# A minibinder for a helical patch on an AAA lid domain

The surface we are looking at is a patch of neighbouring helices, where charged side chains lie among hydrophobic ones and an exposed tyrosine. It belongs to a ChlI/MoxR AAA lid domain-containing protein from a Hyphomicrobiales bacterium, and a 69-residue minibinder covers it with its first and third helices.

Here is the target, which may be one domain of the full protein: MPIGFILGQLSRDKVDLENDAVSFEANVRQLRRLLFEHKLLSPAAREVMTEVEDAARVILRHRYEMALTSEDVESFYNAIDRLKVTLDGS

And here is the starting binder: PSRLRRSVLRHIRSLLRRGRLRSPRARRIARSAIRRIERLNRESPEEDDEEADDEAFDLVIEVRRAAAA

Folding the sequences together gives this model.
């Protein structure tokens, strides 16, 4: 399933936060699009997906500021984990 | 100019120079973003112009989205 592939690309082991050669923000946008197309964006999932998008934007901005923190990264992965749980429970 | 604006400008220039923007549209967006950020840096040379920072960040987001399309 393409959703599983995108979630894999956003995993801790695959995201190249230092090089940014991978389209990190585009992968997050693609994830939202796929969830919408597959009718998986319940109100709860939409809320958590917004949290994922917000955390990704923070990562990207703080990276350009050279101020990225481990808390920023953990917030993103915690949101991804919550999204997975939300999708599984629906 | 702030570190954000310097980093964003450097990144967009790098994408063009290294041939990472495959479509003519993405290249046009990148060149337009470079010109706009260069103007922002001239008009607001100080590090603490949050409006200029926000605009530069929005511009790099547009370039990255065009590159991924």
């Amino acid at each position: 399933m393409p959703i599983g592939f995108i979630l894999g690309q956003l995993s801790r082991d695959k995201v190249d936060l230092e090089n940014d050669a991978v389209s990190f923000e585009a992968n997050v946008r693609q994830l939202r699009r796929l969830l919408f197309e597959h009718k998986l964006l319940s109100p709860a999932a939409r809320e958590v997906m917004t949290e994922v998008e917000d955390a990704a934007r923070v990562i990207l901005r703080h990276r350009y500021e050279m101020a990225l923190t481990s808390e920023d990264v953990e917030s993103f992965y915690n949101a991804i984990d919550r999204l997975k749980v939300t999708l599984d429970g629906s | 100019p702030s570190r954000l604006r310097r980093s964003v400008l450097r990144h967009i220039r790098s994408l063009l120079r290294r041939g990472r923007l495959r479509s003519p549209r993405a290249r046009r967006i990148a060149r337009s973003a470079i010109r706009r950020i260069e103007r922002l840096n001239r008009e607001s040379p100080e590090e603490d112009d949050e409006e200029a920072d926000d605009e530069a960040f929005d511009l790099v987001i547009e370039v990255r989205r065009a590159a991924a399309a």

Every structure and every shift in binding that follows comes from computation, and none has been measured. Each trial makes one change to the best design so far, which we call the parent.

## Around the target's Tyr64

In trial 1 we examine binding for valine 8 to isoleucine, and the predicted result is parity with the parent. The binder's Val8, in helix 1, rests against the target's Tyr64, and isoleucine does the same. Its extra carbon finds no new partner, and we keep valine.

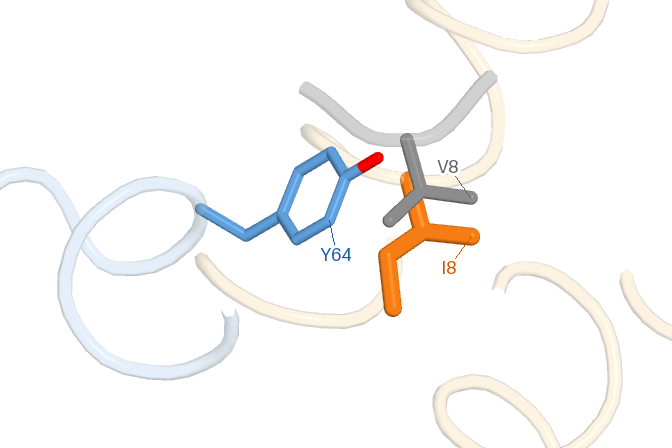
Valine 8 to isoleucine beside the target's Tyr64, with the old side chain gray, the new one orange and target residues blue, as in all the close-ups. Dashes in these pictures mark polar contacts in a single prediction; the text goes by what most predictions agree on, which may be fewer bonds.

Trial 2, phenylalanine 57 to tyrosine, comes out with a large loss in predicted affinity. The binder's Phe57, in helix 3, lies against the target's Arg57, Leu60, Arg61 and Tyr64. The variant cannot be placed reliably, so we have no new contacts to read. Perhaps the added hydroxyl lacks room or a hydrogen-bonding partner there. Phenylalanine stays.

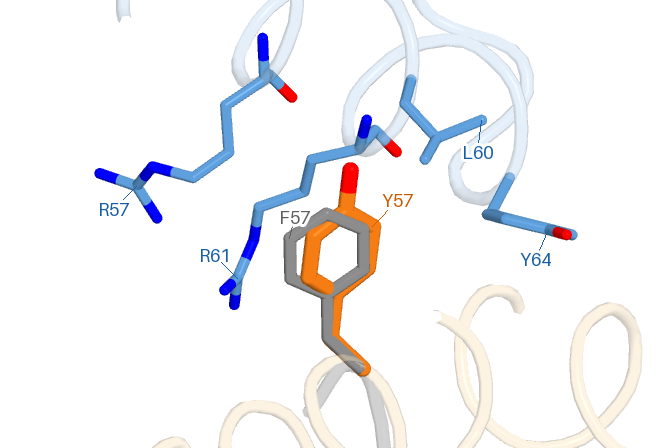
Phenylalanine 57 to tyrosine, laid onto the parent's pose, with the target's Arg57, Leu60, Arg61 and Tyr64.

After serine 7 to asparagine, in trial 3, the binder is predicted to bind tighter. Both side chains reach from helix 1 to touch the target's Tyr64 and hydrogen-bond to its backbone, so the contacts alone don't explain the gain. The longer amide may make that bond with better geometry. This variant becomes the parent.

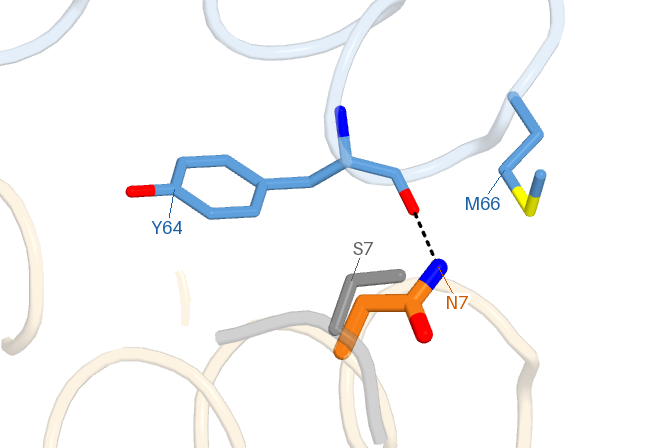
Serine 7 to asparagine, with the target's Tyr64 and Met66.

## The far end of helix 3

According to the prediction for trial 4, arginine 64 to leucine makes the binder better at holding the target. The binder's arginine touches the target's Ala21 and Leu60, and hydrogen-bonds to Tyr64 and the backbone of Ala21. Leucine gives up those bonds but nestles among Ala21, Val22, Glu25 and Leu60, while the binder's Ala68 comes to rest on the target's Ala26.

This largely nonpolar hollow seems to suit a compact hydrophobic group better than a long, charged one. We carry Leu64 forward along with Asn7.

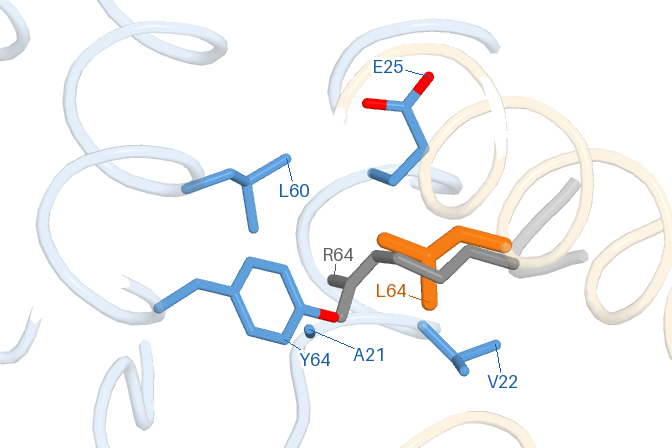
Arginine 64 to leucine, with the target's Ala21, Val22, Glu25, Leu60 and Tyr64.

The expected effect of arginine 65 to aspartate, in trial 5, is that binding gets neither stronger nor weaker. The binder's Arg65 forms a salt bridge with the target's Glu25 but sits near the like charges of Arg29 and Arg57. Aspartate reverses the arrangement, pairing with Arg29 and facing the like charge of Glu25.

Elsewhere, the binder's Ile61 meets the target's Arg57, Asp58 loses its bridge to that arginine, and Leu64 slips off the target's Ala21. With both charges on offer from the target, attraction and repulsion probably trade about evenly. We keep arginine.

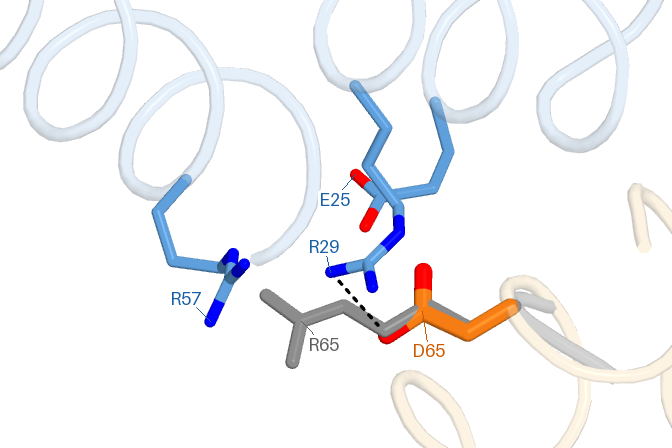
Arginine 65 to aspartate, with the target's Glu25, Arg29 and Arg57.

## Along helix 1

In trial 6, the asparagine 7 to alanine change badly hurts predicted binding. Asparagine bonds to the backbone of the target's Tyr64, which alanine's methyl group cannot do, and no dependable arrangement emerges for the variant. That suggests the bond helps hold helix 1 in place. Asparagine stays.

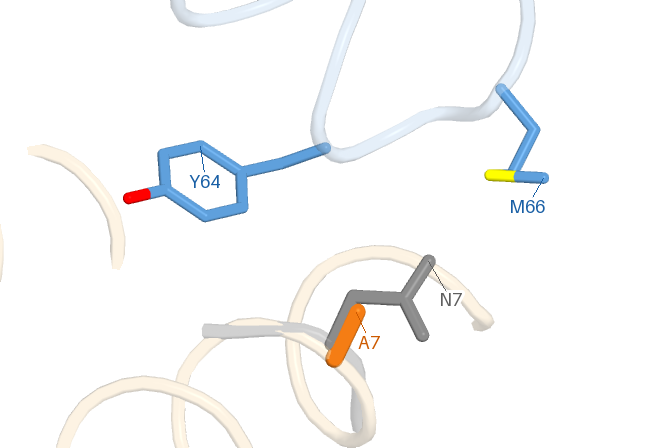
Asparagine 7 to alanine, laid onto the parent's pose, with the target's Tyr64 and Met66.

For trial 7 we examine leucine 4 to alanine, and the computed result is a large loss relative to the parent. The binder's Leu4 leans on the target's Tyr64 and Glu65, whereas alanine only grazes them.

The surroundings shift too. The binder's Arg3 leaves the target's Met66 and bonds to the backbone of Glu65, and the binder's Leu15 loses the target's Val22. On helix 3, Asp53 replaces Glu50 in bridging to the target's Arg61, and Asp54 gains a bridge to Arg57. These new polar links apparently cannot make up for leucine's nonpolar bulk, so we keep the parent.

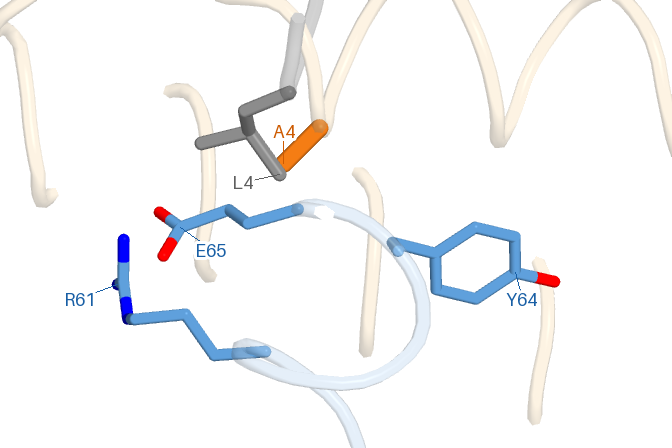
Leucine 4 to alanine, with the target's Arg61, Tyr64 and Glu65.

Trial 8, leucine 15 to isoleucine, shows essentially no change in modelled affinity. The binder's Leu15 sits against the target's Val22, and isoleucine, which branches closer to the backbone, hardly reaches it. This contact seems to contribute little. Leucine remains.

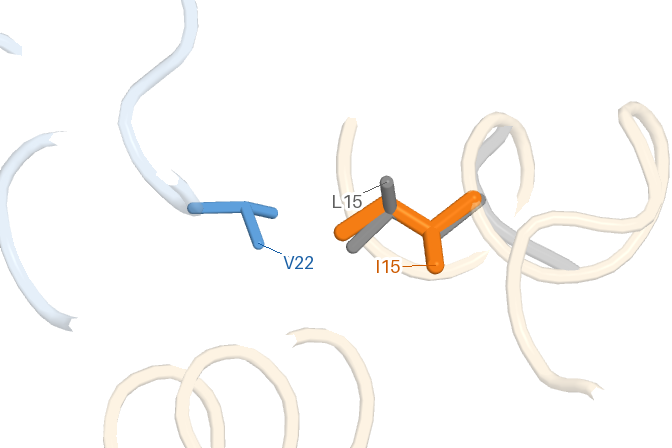
Leucine 15 to isoleucine, with the target's Val22.

After histidine 11 to phenylalanine, in trial 9, the binder is predicted to bind far more loosely. The binder's His11 both lies against the target's Tyr64 and hydrogen-bonds to it. Phenylalanine offers a somewhat larger ring with no nitrogen for that bond, and the model finds no convincing fit. A ring alone is apparently not enough, and histidine stays.

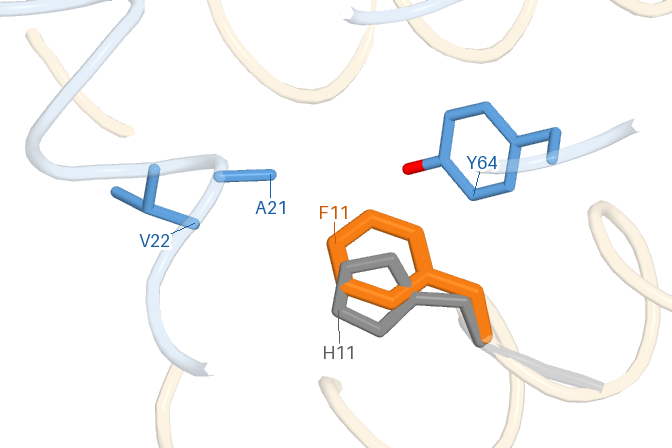
Histidine 11 to phenylalanine, laid onto the parent's pose, with the target's Ala21, Val22 and Tyr64.

In trial 10, the prediction says that valine 8 to glycine leaves the binder no better or worse at holding the target. Valine's contact with the target's Tyr64 all but disappears, and the binder's Phe57 also loses touch with that ring. Since both isoleucine and glycine are tolerated, position 8 probably bears little of the load. We stay with valine.

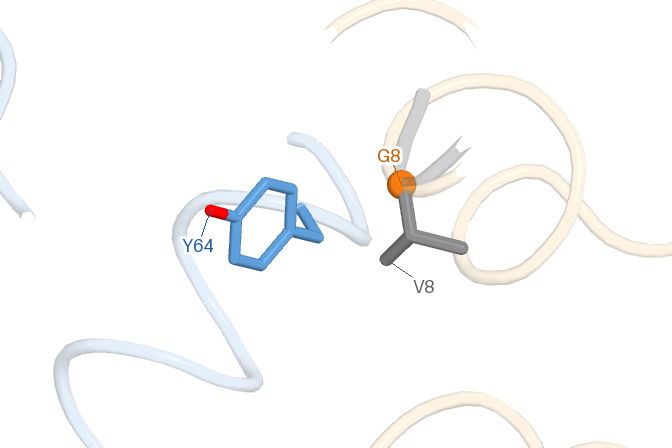
Valine 8 to glycine, with the target's Tyr64.

## The face of helix 3

The predicted effect of leucine 64 to glutamine, in trial 11, is that binding gets much weaker. Of leucine's partners on the target, glutamine keeps Val22 and lets go of Ala21, Glu25 and Leu60, while adding a hydrogen bond to Tyr64. The binder's Ala67 also comes away from the target's Val22. As with arginine, a polar bond here seems a poor substitute for filling the hollow. We keep leucine.

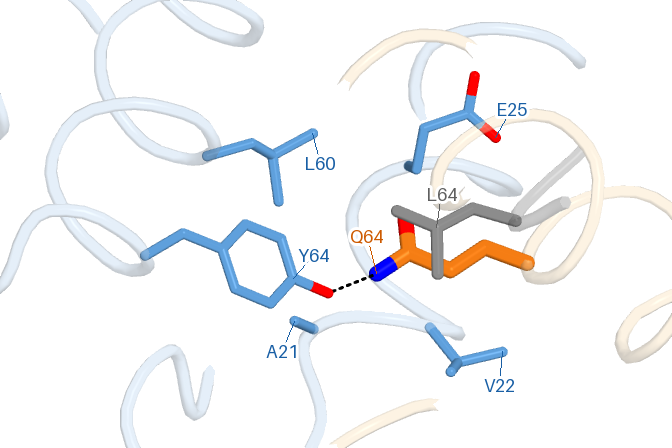
Leucine 64 to glutamine, with the target's Ala21, Val22, Glu25, Leu60 and Tyr64.

In trial 12, the aspartate 54 to glutamine change is predicted to hurt binding severely. The binder's Asp54 makes a salt bridge with the target's Arg61, and with glutamine the position of the binder becomes uncertain. The lost charge is the natural suspect, although glutamine is also longer and this trial cannot separate the two. Aspartate stays.

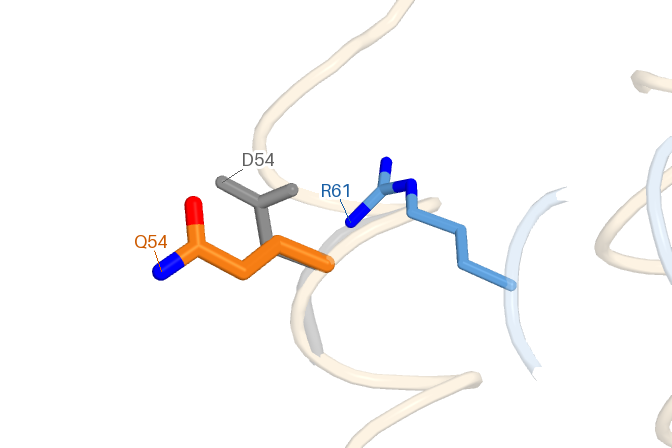
Aspartate 54 to glutamine, laid onto the parent's pose, with the target's Arg61.

Trial 13 examines phenylalanine 57 to methionine, and the predicted result is level with the parent. Methionine keeps the ring's contacts with the target's Arg57, Leu60 and Arg61, though not Tyr64. The binder's Ile61 also meets the target's Arg57, and the binder's Arg65 is no longer near that like charge. The binder's Asp53 gains a bridge to the target's Arg61 but approaches the like charge of Glu65.

Set beside tyrosine, this suggests that the site wants a nonpolar side chain that fits, aromatic or not. With nothing gained, phenylalanine remains.

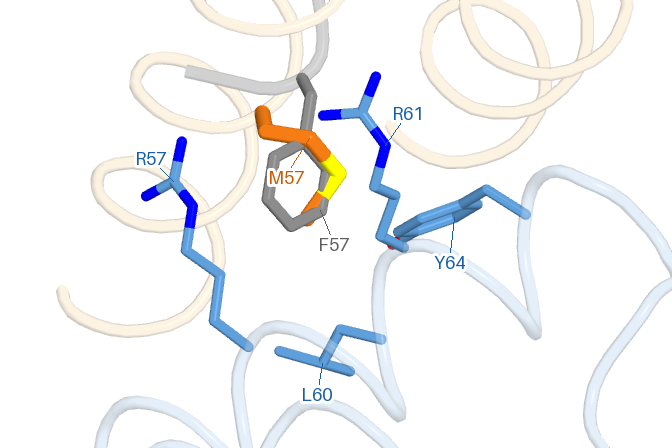
Phenylalanine 57 to methionine, with the target's Arg57, Leu60, Arg61 and Tyr64.

Trial 14, aspartate 53 to asparagine, gives about the same computed affinity. Either side chain merely brushes the target's Arg61, and the binder's Leu15 loses its contact with the target's Val22. Unlike its neighbour Asp54, this aspartate has no salt bridge in the parent, which may be why its charge is dispensable. The parent is unchanged.

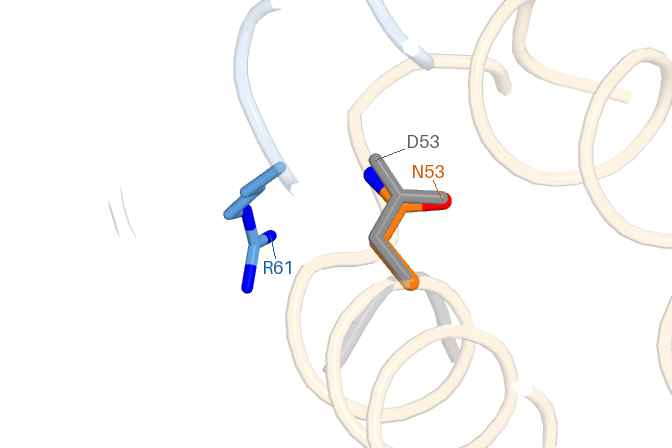
Aspartate 53 to asparagine, with the target's Arg61.

## Tyr64 and the neighbouring hollow

After asparagine 7 to methionine, in trial 15, the binder is expected to bind much more loosely. Methionine is long and flexible, but it cannot take over the amide's hydrogen bond to the backbone of the target's Tyr64, and the variant has no well-defined placement. Extra nonpolar surface does not appear to compensate, so we keep asparagine.

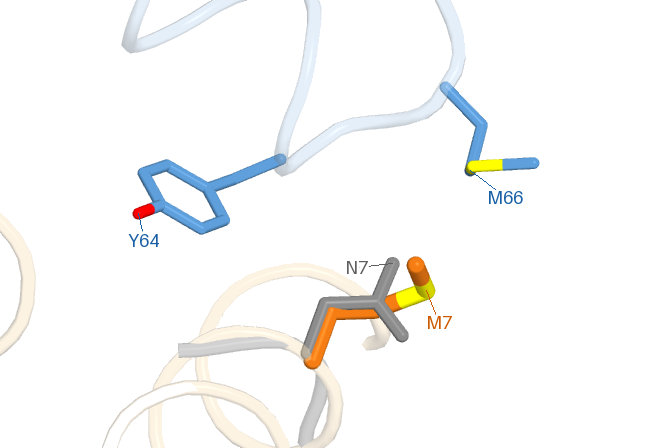
Asparagine 7 to methionine, laid onto the parent's pose, with the target's Tyr64 and Met66.

According to the prediction for trial 16, asparagine 7 to valine makes the binder far worse at holding the target. Again we get no trustworthy complex. Valine is near asparagine in size but has no polar group for the backbone of the target's Tyr64, which points toward chemistry more than bulk. The parent stands.

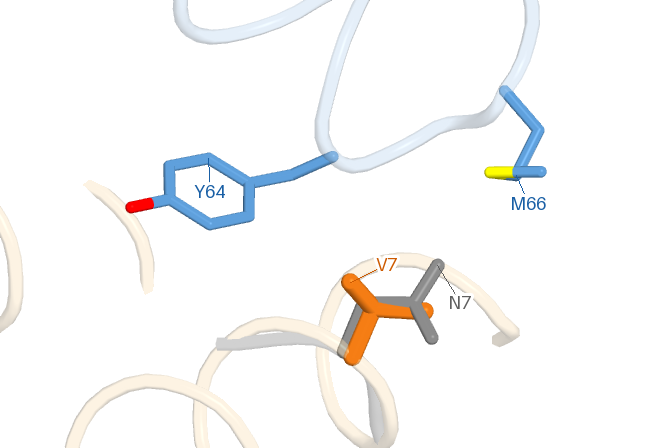
Asparagine 7 to valine, laid onto the parent's pose, with the target's Tyr64 and Met66.

The modelled effect of asparagine 7 to tryptophan, in trial 17, is that binding weakens sharply. Tryptophan can donate a hydrogen bond, but from a big, rigid ring that probably cannot meet the backbone of the target's Tyr64 as the small amide does. The model settles on no clear binding mode, and asparagine stays.

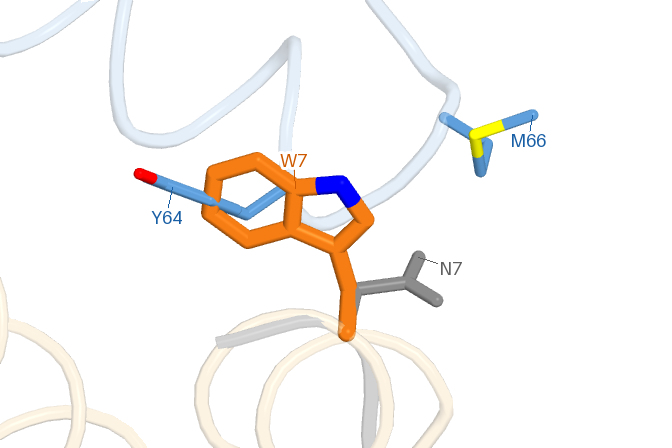
Asparagine 7 to tryptophan, laid onto the parent's pose, with the target's Tyr64 and Met66.

In trial 18, the leucine 64 to tyrosine change greatly hurts predicted binding. Leucine fits among the target's Ala21, Val22, Glu25 and Leu60, while the tyrosine variant cannot be docked with any assurance. A long ring with a polar tip may be too much for that hollow. We keep leucine.

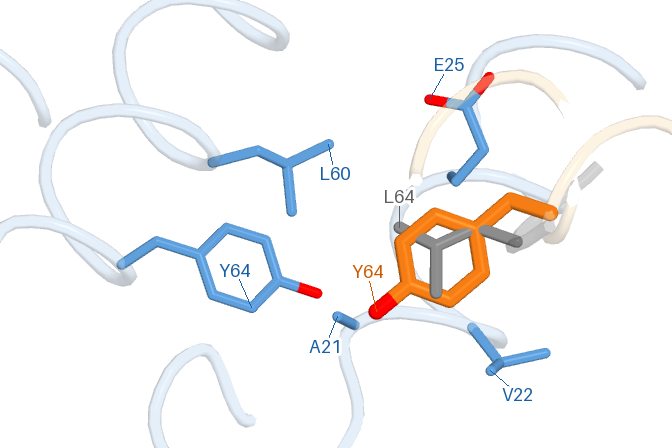
Leucine 64 to tyrosine, laid onto the parent's pose, with the target's Ala21, Val22, Glu25, Leu60 and Tyr64.

## The whole interface

The best design overall is the one from trial 4, carrying serine 7 to asparagine and arginine 64 to leucine. Its interface is modelled with confidence, and it is predicted to bind far better than the starting binder.

Its sequence is: PSRLRRNVLRHIRSLLRRGRLRSPRARRIARSAIRRIERLNRESPEEDDEEADDEAFDLVIEVLRAAAA

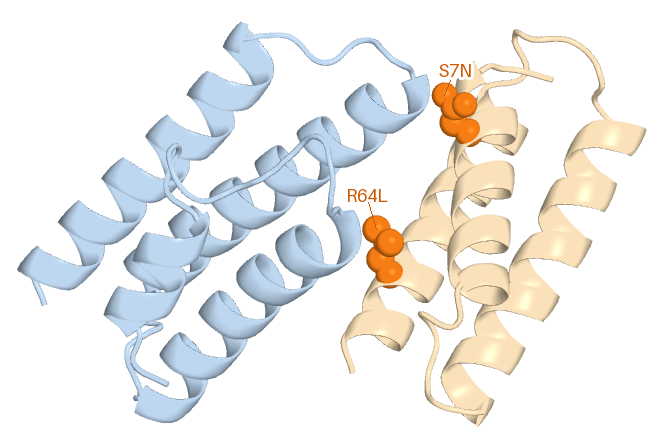
The whole final complex, with the target pale blue, the binder pale orange and the side chains that differ from the start as orange spheres.

So what does this target want? Around its Tyr64, the predictions favor a mix of packing and well-placed hydrogen bonds from helix 1. They favor leucine's bulk at binder position 4, a hydrogen-bonding histidine at 11, and a small polar side chain at 7 that reaches the target's backbone, with asparagine ahead of serine.

On helix 3, they favor aspartate at 54 opposite the target's Arg61, and a nonpolar phenylalanine or methionine at 57. At binder position 64 they favor leucine, a moderately sized hydrophobic side chain for the hollow between the target's Ala21, Val22, Glu25 and Leu60. Binder positions 8, 15, 53 and 65 tolerate the changes tried, without any predicted gain.

The predictions warn against shrinking the binder's Leu4 to alanine, swapping its His11 for phenylalanine, or replacing its Asp54 with neutral glutamine. They also disfavor nonpolar or bulky side chains at binder position 7, a hydroxyl on the ring at 57, and polar or oversized side chains at 64.